User: The target is a DUF1311 domain-containing protein from Elioraea: MRSLLLNAAAFVAVGLASSQAAAQACANAREKAAFDLRALQTHLMVGALSCGMHDRYNAFVTRFQSDLAGAHRHLTGYFNRVHGRSAQRDLNQYITALANAQSQEGIRLGSDFCGKVGPMFDRVMSVGANADLLAISAEANLPQAYAVRSCDLRTAETPSRTGTQRR

The starting design is a 71-residue minibinder: MDVVDEIVEKFFEGNKPNGEDDFVAALEKLPPEEREQVLFAVMARLSSEDPNFKIDTEFFERLDKVVEEKA

Modelled complex:
């Protein structure tokens, strides 16, 4: 780790300050939130189709239409920025992969899946703010289909090393 | 699921003369578990591309019937 920084600065020593951009293009907070909201939306859609809860899904998207539109806009922006000319194809593949991952989780849960989906619809319909949806998504620990890295300026270097493992 | 991805992309090609019938026929060629995955992928794409998208109960019941009958 230390040698990486020193070696990277060999000839361009004066340019070492701002090369903190991740080799993988990171997601800013709004982009990360969009991935989380997409995962929740897809979970509820798969659940509705599998469990016969179509009216509940339609009520959810009606109520949160602007939040879902915002999430799609930020996801599209992320893929345009990060994937360039292949953005539309890669976004389409991500959406397909996410639906497949969510449906496979439903198969893994078996008979418990619909028992979890119903209460989740109750939870999302009981809140009014986007932040509450994001909290619900995070708590659910939903299957993902894209390895999202946050752009957090404090790149999880310190909390992960010493304090996180010890409660 | 290469075959699933191909069928999903074919559904979204904008120039299908017999769109729904061609889609149903493509589903019927798949093993039952793959049919459901294609259905979910198509619904996910429709809902992601249009934030106003709602599940059309009649359309979904037609597709769900095809998926169940070939189990």
């Amino acid at each position: 780790m230390r040698s990486l920084l020193l070696n990277a600065a060999a000839f361009v020593a004066v340019g070492l300050a701002s090369s903190q951009a991740a080799a993988q293009a990171c997601a800013n907070a709004r982009e990360k939130a969009a991935f989380d909201l997409r995962a929740l939306q897809t979970h509820l859609m798969v659940g509705a189709l599998s469990c016969g809860m179509h009216d509940r899904y339609n009520a959810f998207v009606t109520r949160f239409q602007s939040d879902l539109a915002g999430a799609h806009r930020h996801l599209t922006g992320y893929f345009n920025r990060v994937h360039g000319r292949s953005a539309q194809r890669d976004l389409n593949q991500y959406i397909t992969a996410l639906a497949n991952a969510q449906s496979q989780e439903g198969i893994r849960l078996g008979s418990d899946f619909c028992g979890k989906v119903g209460p989740m619809f109750d939870r999302v319909m009981s809140v009014g703010a986007n932040a509450d949806l994001l909290a619900i998504s995070a708590e659910a620990n939903l299957p993902q289909a894209y390895a999202v890295r946050s752009c957090d300026l404090r790149t999880a270097e310190t909390p992960s090393r010493t304090g996180t493992q010890r409660r | 699921m290469d075959v699933v991805d191909e069928i999903v992309e074919k559904f979204f090609e904008g120039n299908k003369p017999n769109g729904e019938d061609d889609f149903v026929a493509a589903l019927e060629k798949l093993p039952p578990e793959e049919r459901e995955q294609v259905l979910f992928a198509v619904m996910a794409r429709l809902s992601s591309e249009d934030p106003n998208f709602k599940i059309d109960t009649e359309f979904f019941e037609r597709l769900d019937k095809v998926v169940e009958e070939k189990a």

How does it sit?

Reply: Its third helix, the following loop and its fourth helix lie against a helical face of the target. Binder F40, M43, I55 and F60 gather around target L49, while binder R45 meets target N92 and I95. Structures and binding outcomes here are all model predictions, and experiments might disagree.

User: Binder K54, in the loop, rests against target N58. Is K54→R predicted to enhance affinity, reduce it or leave it alone?

Reply: Enhance it, so R54 enters the running best. Arginine keeps the contact with target N58, adds packing on V61 and T62, and hydrogen-bonds to T62 and Q65. Its broad guanidinium group probably bridges polar partners that lysine cannot.

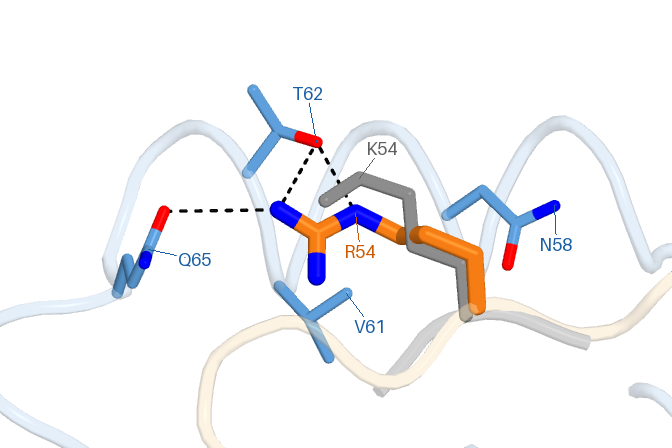
K54→R beside target N58, V61, T62 and Q65, with the old side chain gray, the new one orange and the target blue. Here and below, any dashes link polar atoms that lie close in one sampled model; the text follows the consensus of the predictions, so the two can differ.

User: Binder F53, next door, only grazes target V61. Does F53→I favour binding or disfavour it?

Reply: It strongly disfavours predicted binding. Isoleucine just brushes target Y57, and binder R54 loses its packing on target V61 and T62. The ring may support the loop's shape.

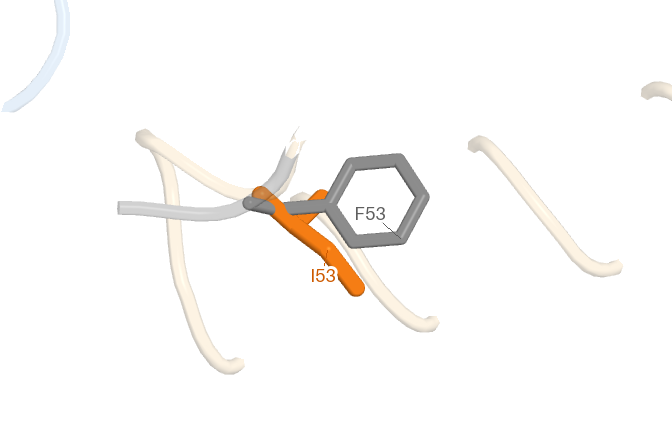
F53→I, with no target residue near enough to draw.

User: Binder V8, in helix 1, skims target T96; R45, in helix 3, packs against target N92 and I95 and hydrogen-bonds to N92. True or false: V8→S + R45→Q binds less tightly than the running best.

Reply: True, as modelled. Glutamine keeps those contacts, serine makes no steady one, and hydrogen bonds to target Q41 and R38 disappear elsewhere. Either change could be responsible.

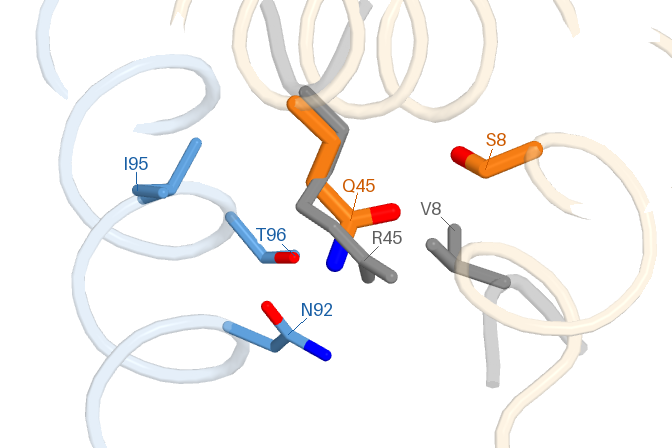
V8→S + R45→Q with target N92, I95 and T96.

User: Binder N52, in the loop, hydrogen-bonds to target Q65. With N52→V as the only difference, would binding stay the same?

Reply: No, it is predicted to decrease. Valine only packs against target Q65, and binder R54 loses its bond to that residue too. A branched, nonpolar side chain may suit this loop position poorly.

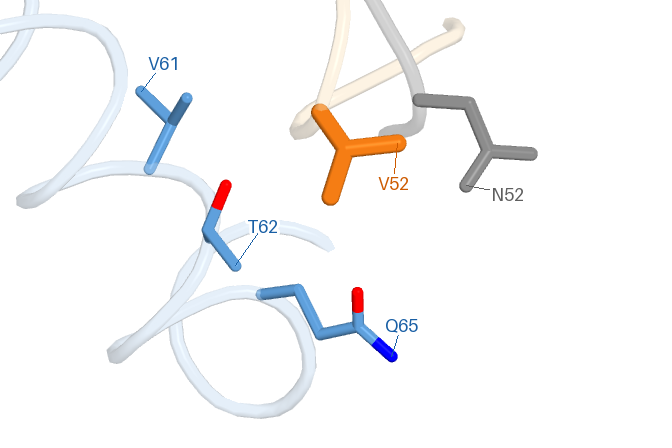
N52→V with target V61, T62 and Q65.

User: In helix 3, binder A41 touches target T96, and M43 lies on target M45 and L49. How would you categorise A41→V + M43→H?

Reply: Affinity-reducing, in the prediction. Both keep their partners, but hydrogen bonds to target Q41 and R38 vanish. Polar histidine may fit the greasy patch less well than methionine, though valine could also be the cause.

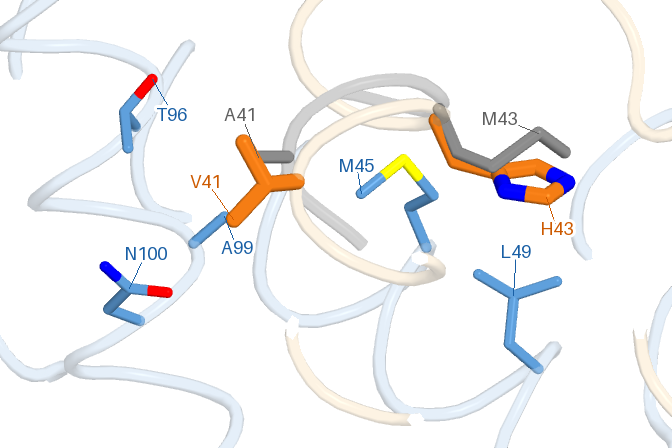
A41→V + M43→H with target M45, L49, T96, A99 and N100.

User: Binder R45 holds target N92 and I95. Does R45→Y help binding or hinder it?

Reply: It is predicted to hinder it. Tyrosine keeps only the packing on target N92, and the binder shifts. A rigid ring probably cannot mimic arginine's flexible stem and charged tip.

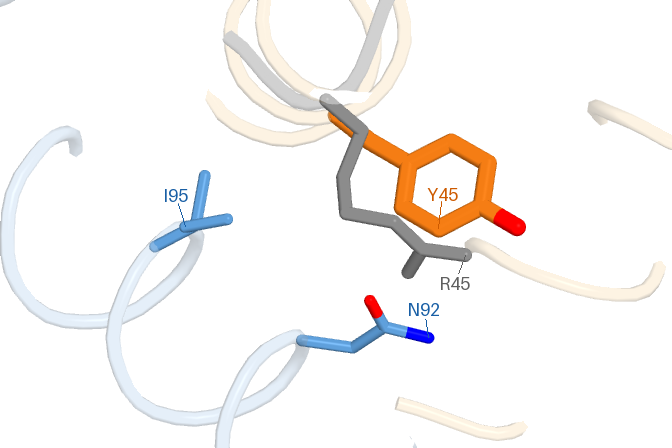
R45→Y with target N92 and I95.

User: Binder A41 touches target T96. Binder S48, also in helix 3, hydrogen-bonds to target R38 and, through the backbone, H72. True or false: A41→N + S48→D weakens binding.

Reply: True, and the predicted loss is large. No reliable bound arrangement emerges, so contacts cannot explain it. Aspartate might seem a match for target R38, but burying a charge can be costly; asparagine may also contribute.

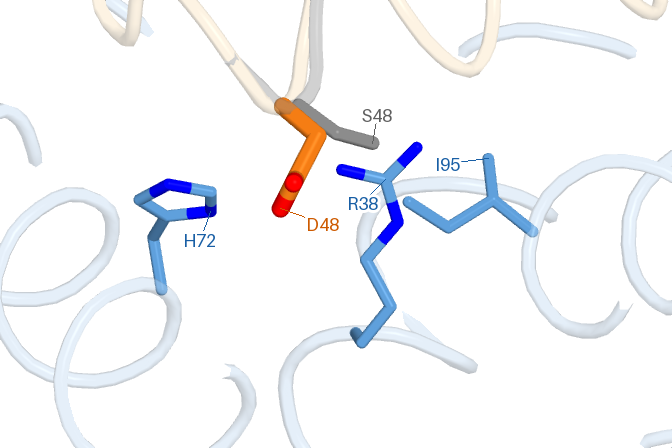
S48→D with target R38, H72 and I95.

User: Binder N52 bonds to target Q65. Would binding stay the same with N52→Q alone?

Reply: Yes, about the same in the model, so N52 stays. Glutamine hardly reaches target Q65, suggesting that the hydrogen bond is dispensable and that valine's trouble was its shape or lack of polarity.

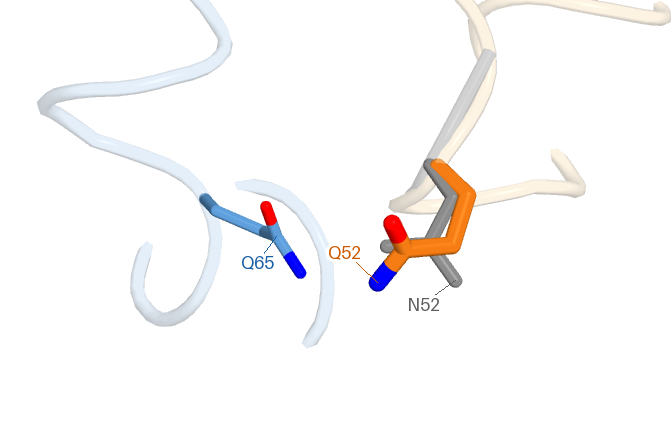
N52→Q with target Q65.

User: Binder F12, in helix 1, has no steady target contact, and S48 bonds to target R38 and H72. Which category fits F12→Q + S48→A?

Reply: Strongly affinity-enhancing, by prediction, and both changes join the running best. Alanine packs against target R38 and I95, while Q12 stays off the interface. Binder Q37 now meets target N100, and binder I55 reaches target M45. A small nonpolar group may seat the helix better, though its effect is not isolated.

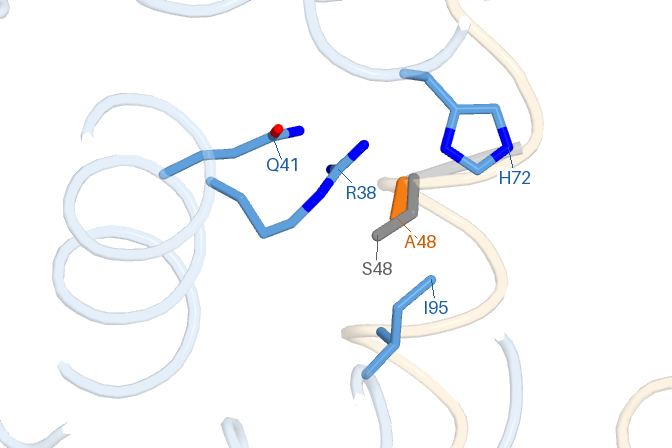
S48→A with target R38, Q41, H72 and I95.

User: Binder R45 still packs on target N92 and I95 and bonds to N92. Is R45→Q by itself favourable or unfavourable?

Reply: Unfavourable for predicted binding. Glutamine retains the packing but not the hydrogen bond. Since the earlier glutamine variant kept that bond and also fell behind, arginine's length or charge may matter more.

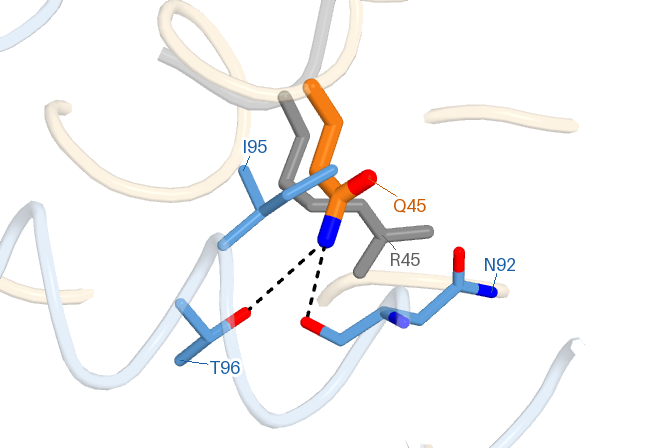
R45→Q with target N92, I95 and T96.

User: Binder F40, in helix 3, covers target V46, L49 and S50. Loop residue I55 packs against target M45, L49, H54 and Y57, with a backbone bond to N58. True or false: F40→D + I55→N binds less tightly.

Reply: True, far less tightly in the prediction. The model finds no dependable placement for the binder. Putting polar groups at both positions probably dismantles the hydrophobic cluster around target L49.

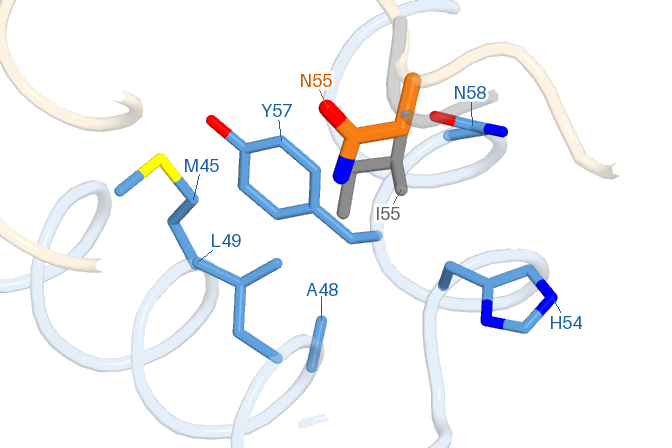
I55→N with target M45, A48, L49, H54, Y57 and N58.

User: Binder Q37, in helix 3, leans on target N100, and T57, in helix 4, hydrogen-bonds to target H54. Would Q37→D + T57→D leave binding as it is?

Reply: Yes, roughly, as computed, and neither is kept. Binder D37 scarcely touches target N100. Binder D57 preserves the bond to target H54 but sits near target D55, where repulsion may offset any benefit.

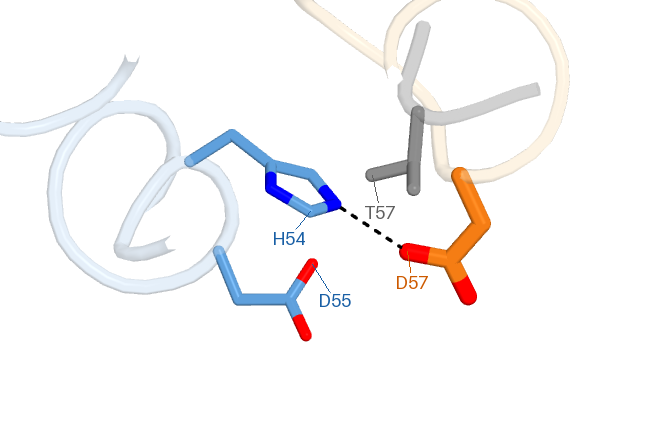
T57→D with target H54 and D55.

User: Binder F40 lies on target V46, L49 and S50, and T57 bonds to target H54. How do you classify F40→Y + T57→D?

Reply: Affinity-neutral in the model, so the running best stands. Tyrosine keeps target V46 and L49 and trades S50 for S103; aspartate again bonds to target H54 near D55. Either aromatic ring seems able to cover this patch.

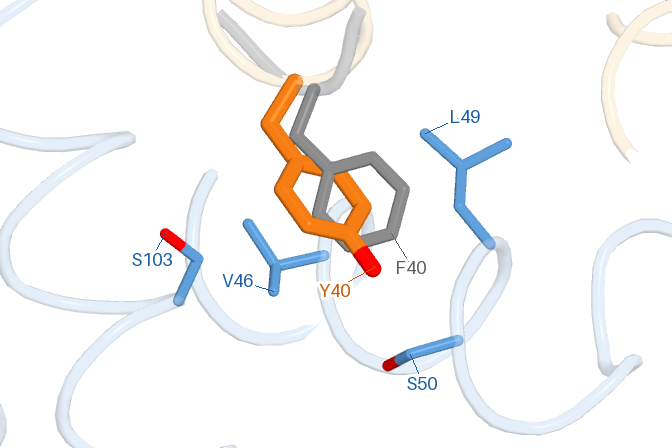
F40→Y with target V46, L49, S50 and S103.

User: Binder Q37 touches target N100, and R45 holds target N92 and I95. Does Q37→Y + R45→Q work for binding or against it?

Reply: Heavily against it, the prediction says. Tyrosine packs on target T96 and N100, and glutamine bonds to target T96 and the backbone of N92. These added contacts do not explain the drop. R45→Q was costly alone, and tyrosine may add to the penalty.

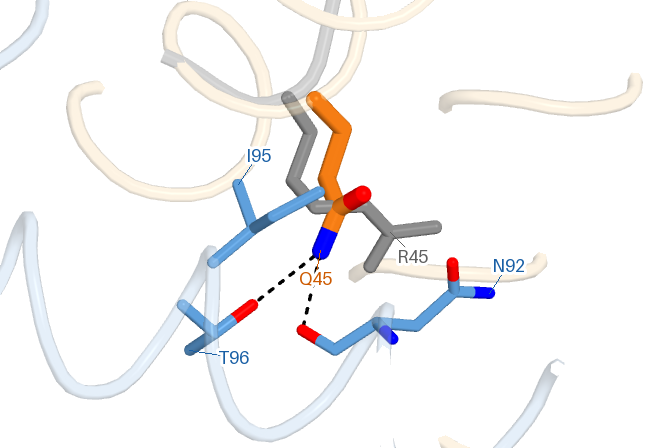
R45→Q with target N92, I95 and T96.

User: Binder A48 nestles against target R38 and I95. True or false: A48→K loosens binding.

Reply: True, by a wide predicted margin. Lysine reaches target H72, L91, N92 and I95, but binder R45 loses its bond to target N92, and binder S47 its bonds to target Q41 and Y57. A long cation probably crowds this spot and may be repelled by target R38.

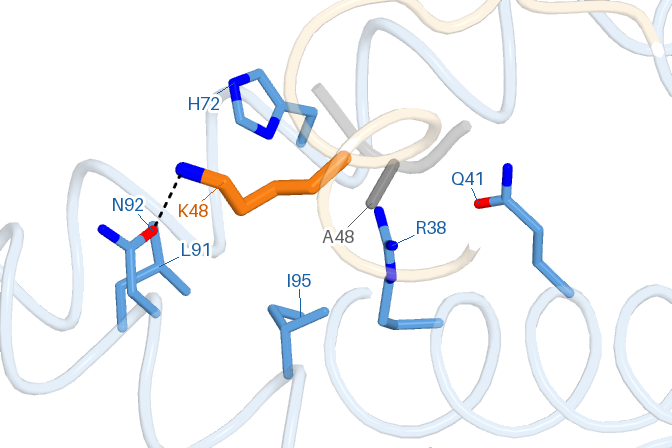
A48→K with target R38, Q41, H72, L91, N92 and I95.

User: In helix 3, binder A41 now only brushes target T96, A99 and N100, and A44 grazes target M45, I95 and A99. Would binding hold steady with A41→R + A44→V?

Reply: Yes, it is predicted to stay about level, and both alanines remain. Arginine packs on target T96 and N100 and bonds to N100; valine meets target T42, M45 and A99. Binder Q37 and M43 lose contacts, so gains and losses may cancel.

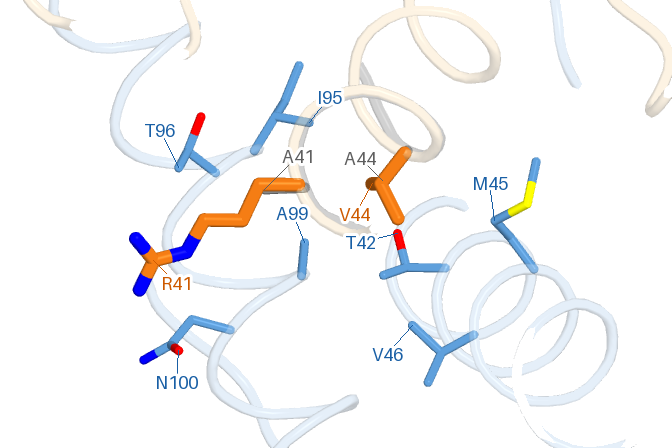
A41→R + A44→V with target T42, M45, V46, I95, T96, A99 and N100.

User: Binder D2, near the N-terminus, has no steady target contact, while R45 engages target N92 and I95. Where does D2→E + R45→E fall?

Reply: It is sharply affinity-reducing, as modelled. E2 stays clear of the target. Binder E45 touches target N92 and bonds to T96 but gives up I95, and the loop's bonds to target Q65 go too. Charge reversal at 45 is the likelier cause, though it is not tested alone.

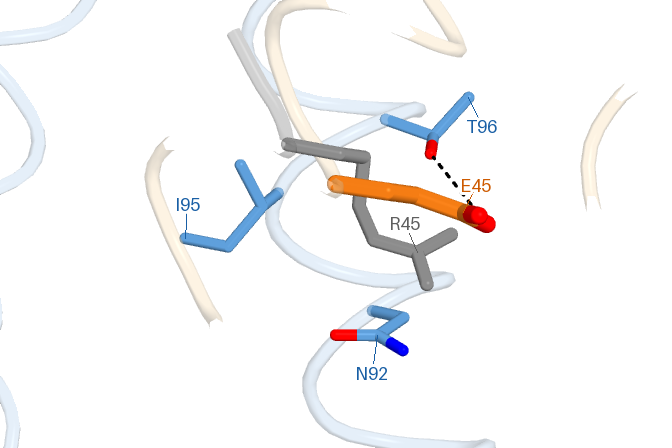
R45→E with target N92, I95 and T96.

User: Binder D22, in helix 2, makes no steady target contact, and F40 covers target V46, L49 and S50. Does D22→A + F40→Y favour binding or disfavour it?

Reply: It favours predicted binding, and both are carried forward. Tyrosine keeps the same partners and alanine gains none, so contacts do not explain the improvement. Alanine may stabilise its helix, but F40→Y has only been seen in pairs, and the credit cannot be divided.

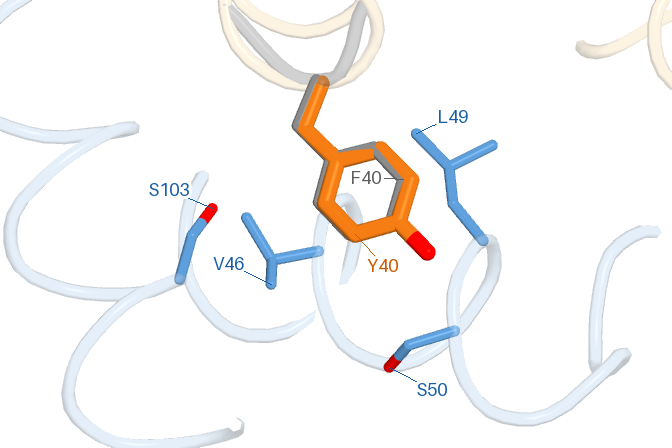
F40→Y with target V46, L49, S50 and S103.

User: Which design is best overall?

Reply: The one carrying F12→Q + D22→A + F40→Y + S48→A + K54→R, predicted to bind far better than the start, with a confidently modelled interface: MDVVDEIVEKFQEGNKPNGEDAFVAALEKLPPEEREQVLYAVMARLSAEDPNFRIDTEFFERLDKVVEEKA

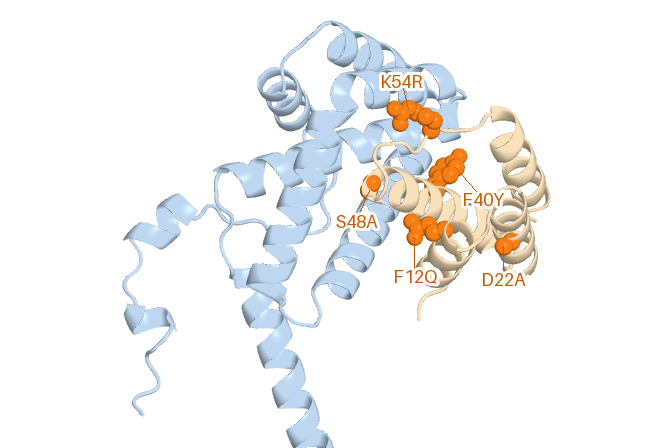
The final complex, with the target pale blue, the binder pale orange and side chains that differ from the start as orange spheres.

User: What does this target want from a binder?

Reply: The predictions favour hydrophobic cover for target M45, V46 and L49, supplied by an aromatic at binder position 40 together with M43, I55 and F60. They favour arginine at binder 45, against target N92 and I95, and at 54, reaching target T62 and Q65. At binder 48, beside target R38 and I95, small alanine fares best. The loop prefers phenylalanine at 53 and an amide at 52, while binder 57 can bond to target H54 with threonine or aspartate.

They argue against replacing R45, placing charge or bulk at 48, making 40 and 55 polar together, and putting valine at 52 or isoleucine at 53. Extra contacts alone do not raise predicted affinity, especially when existing ones are displaced.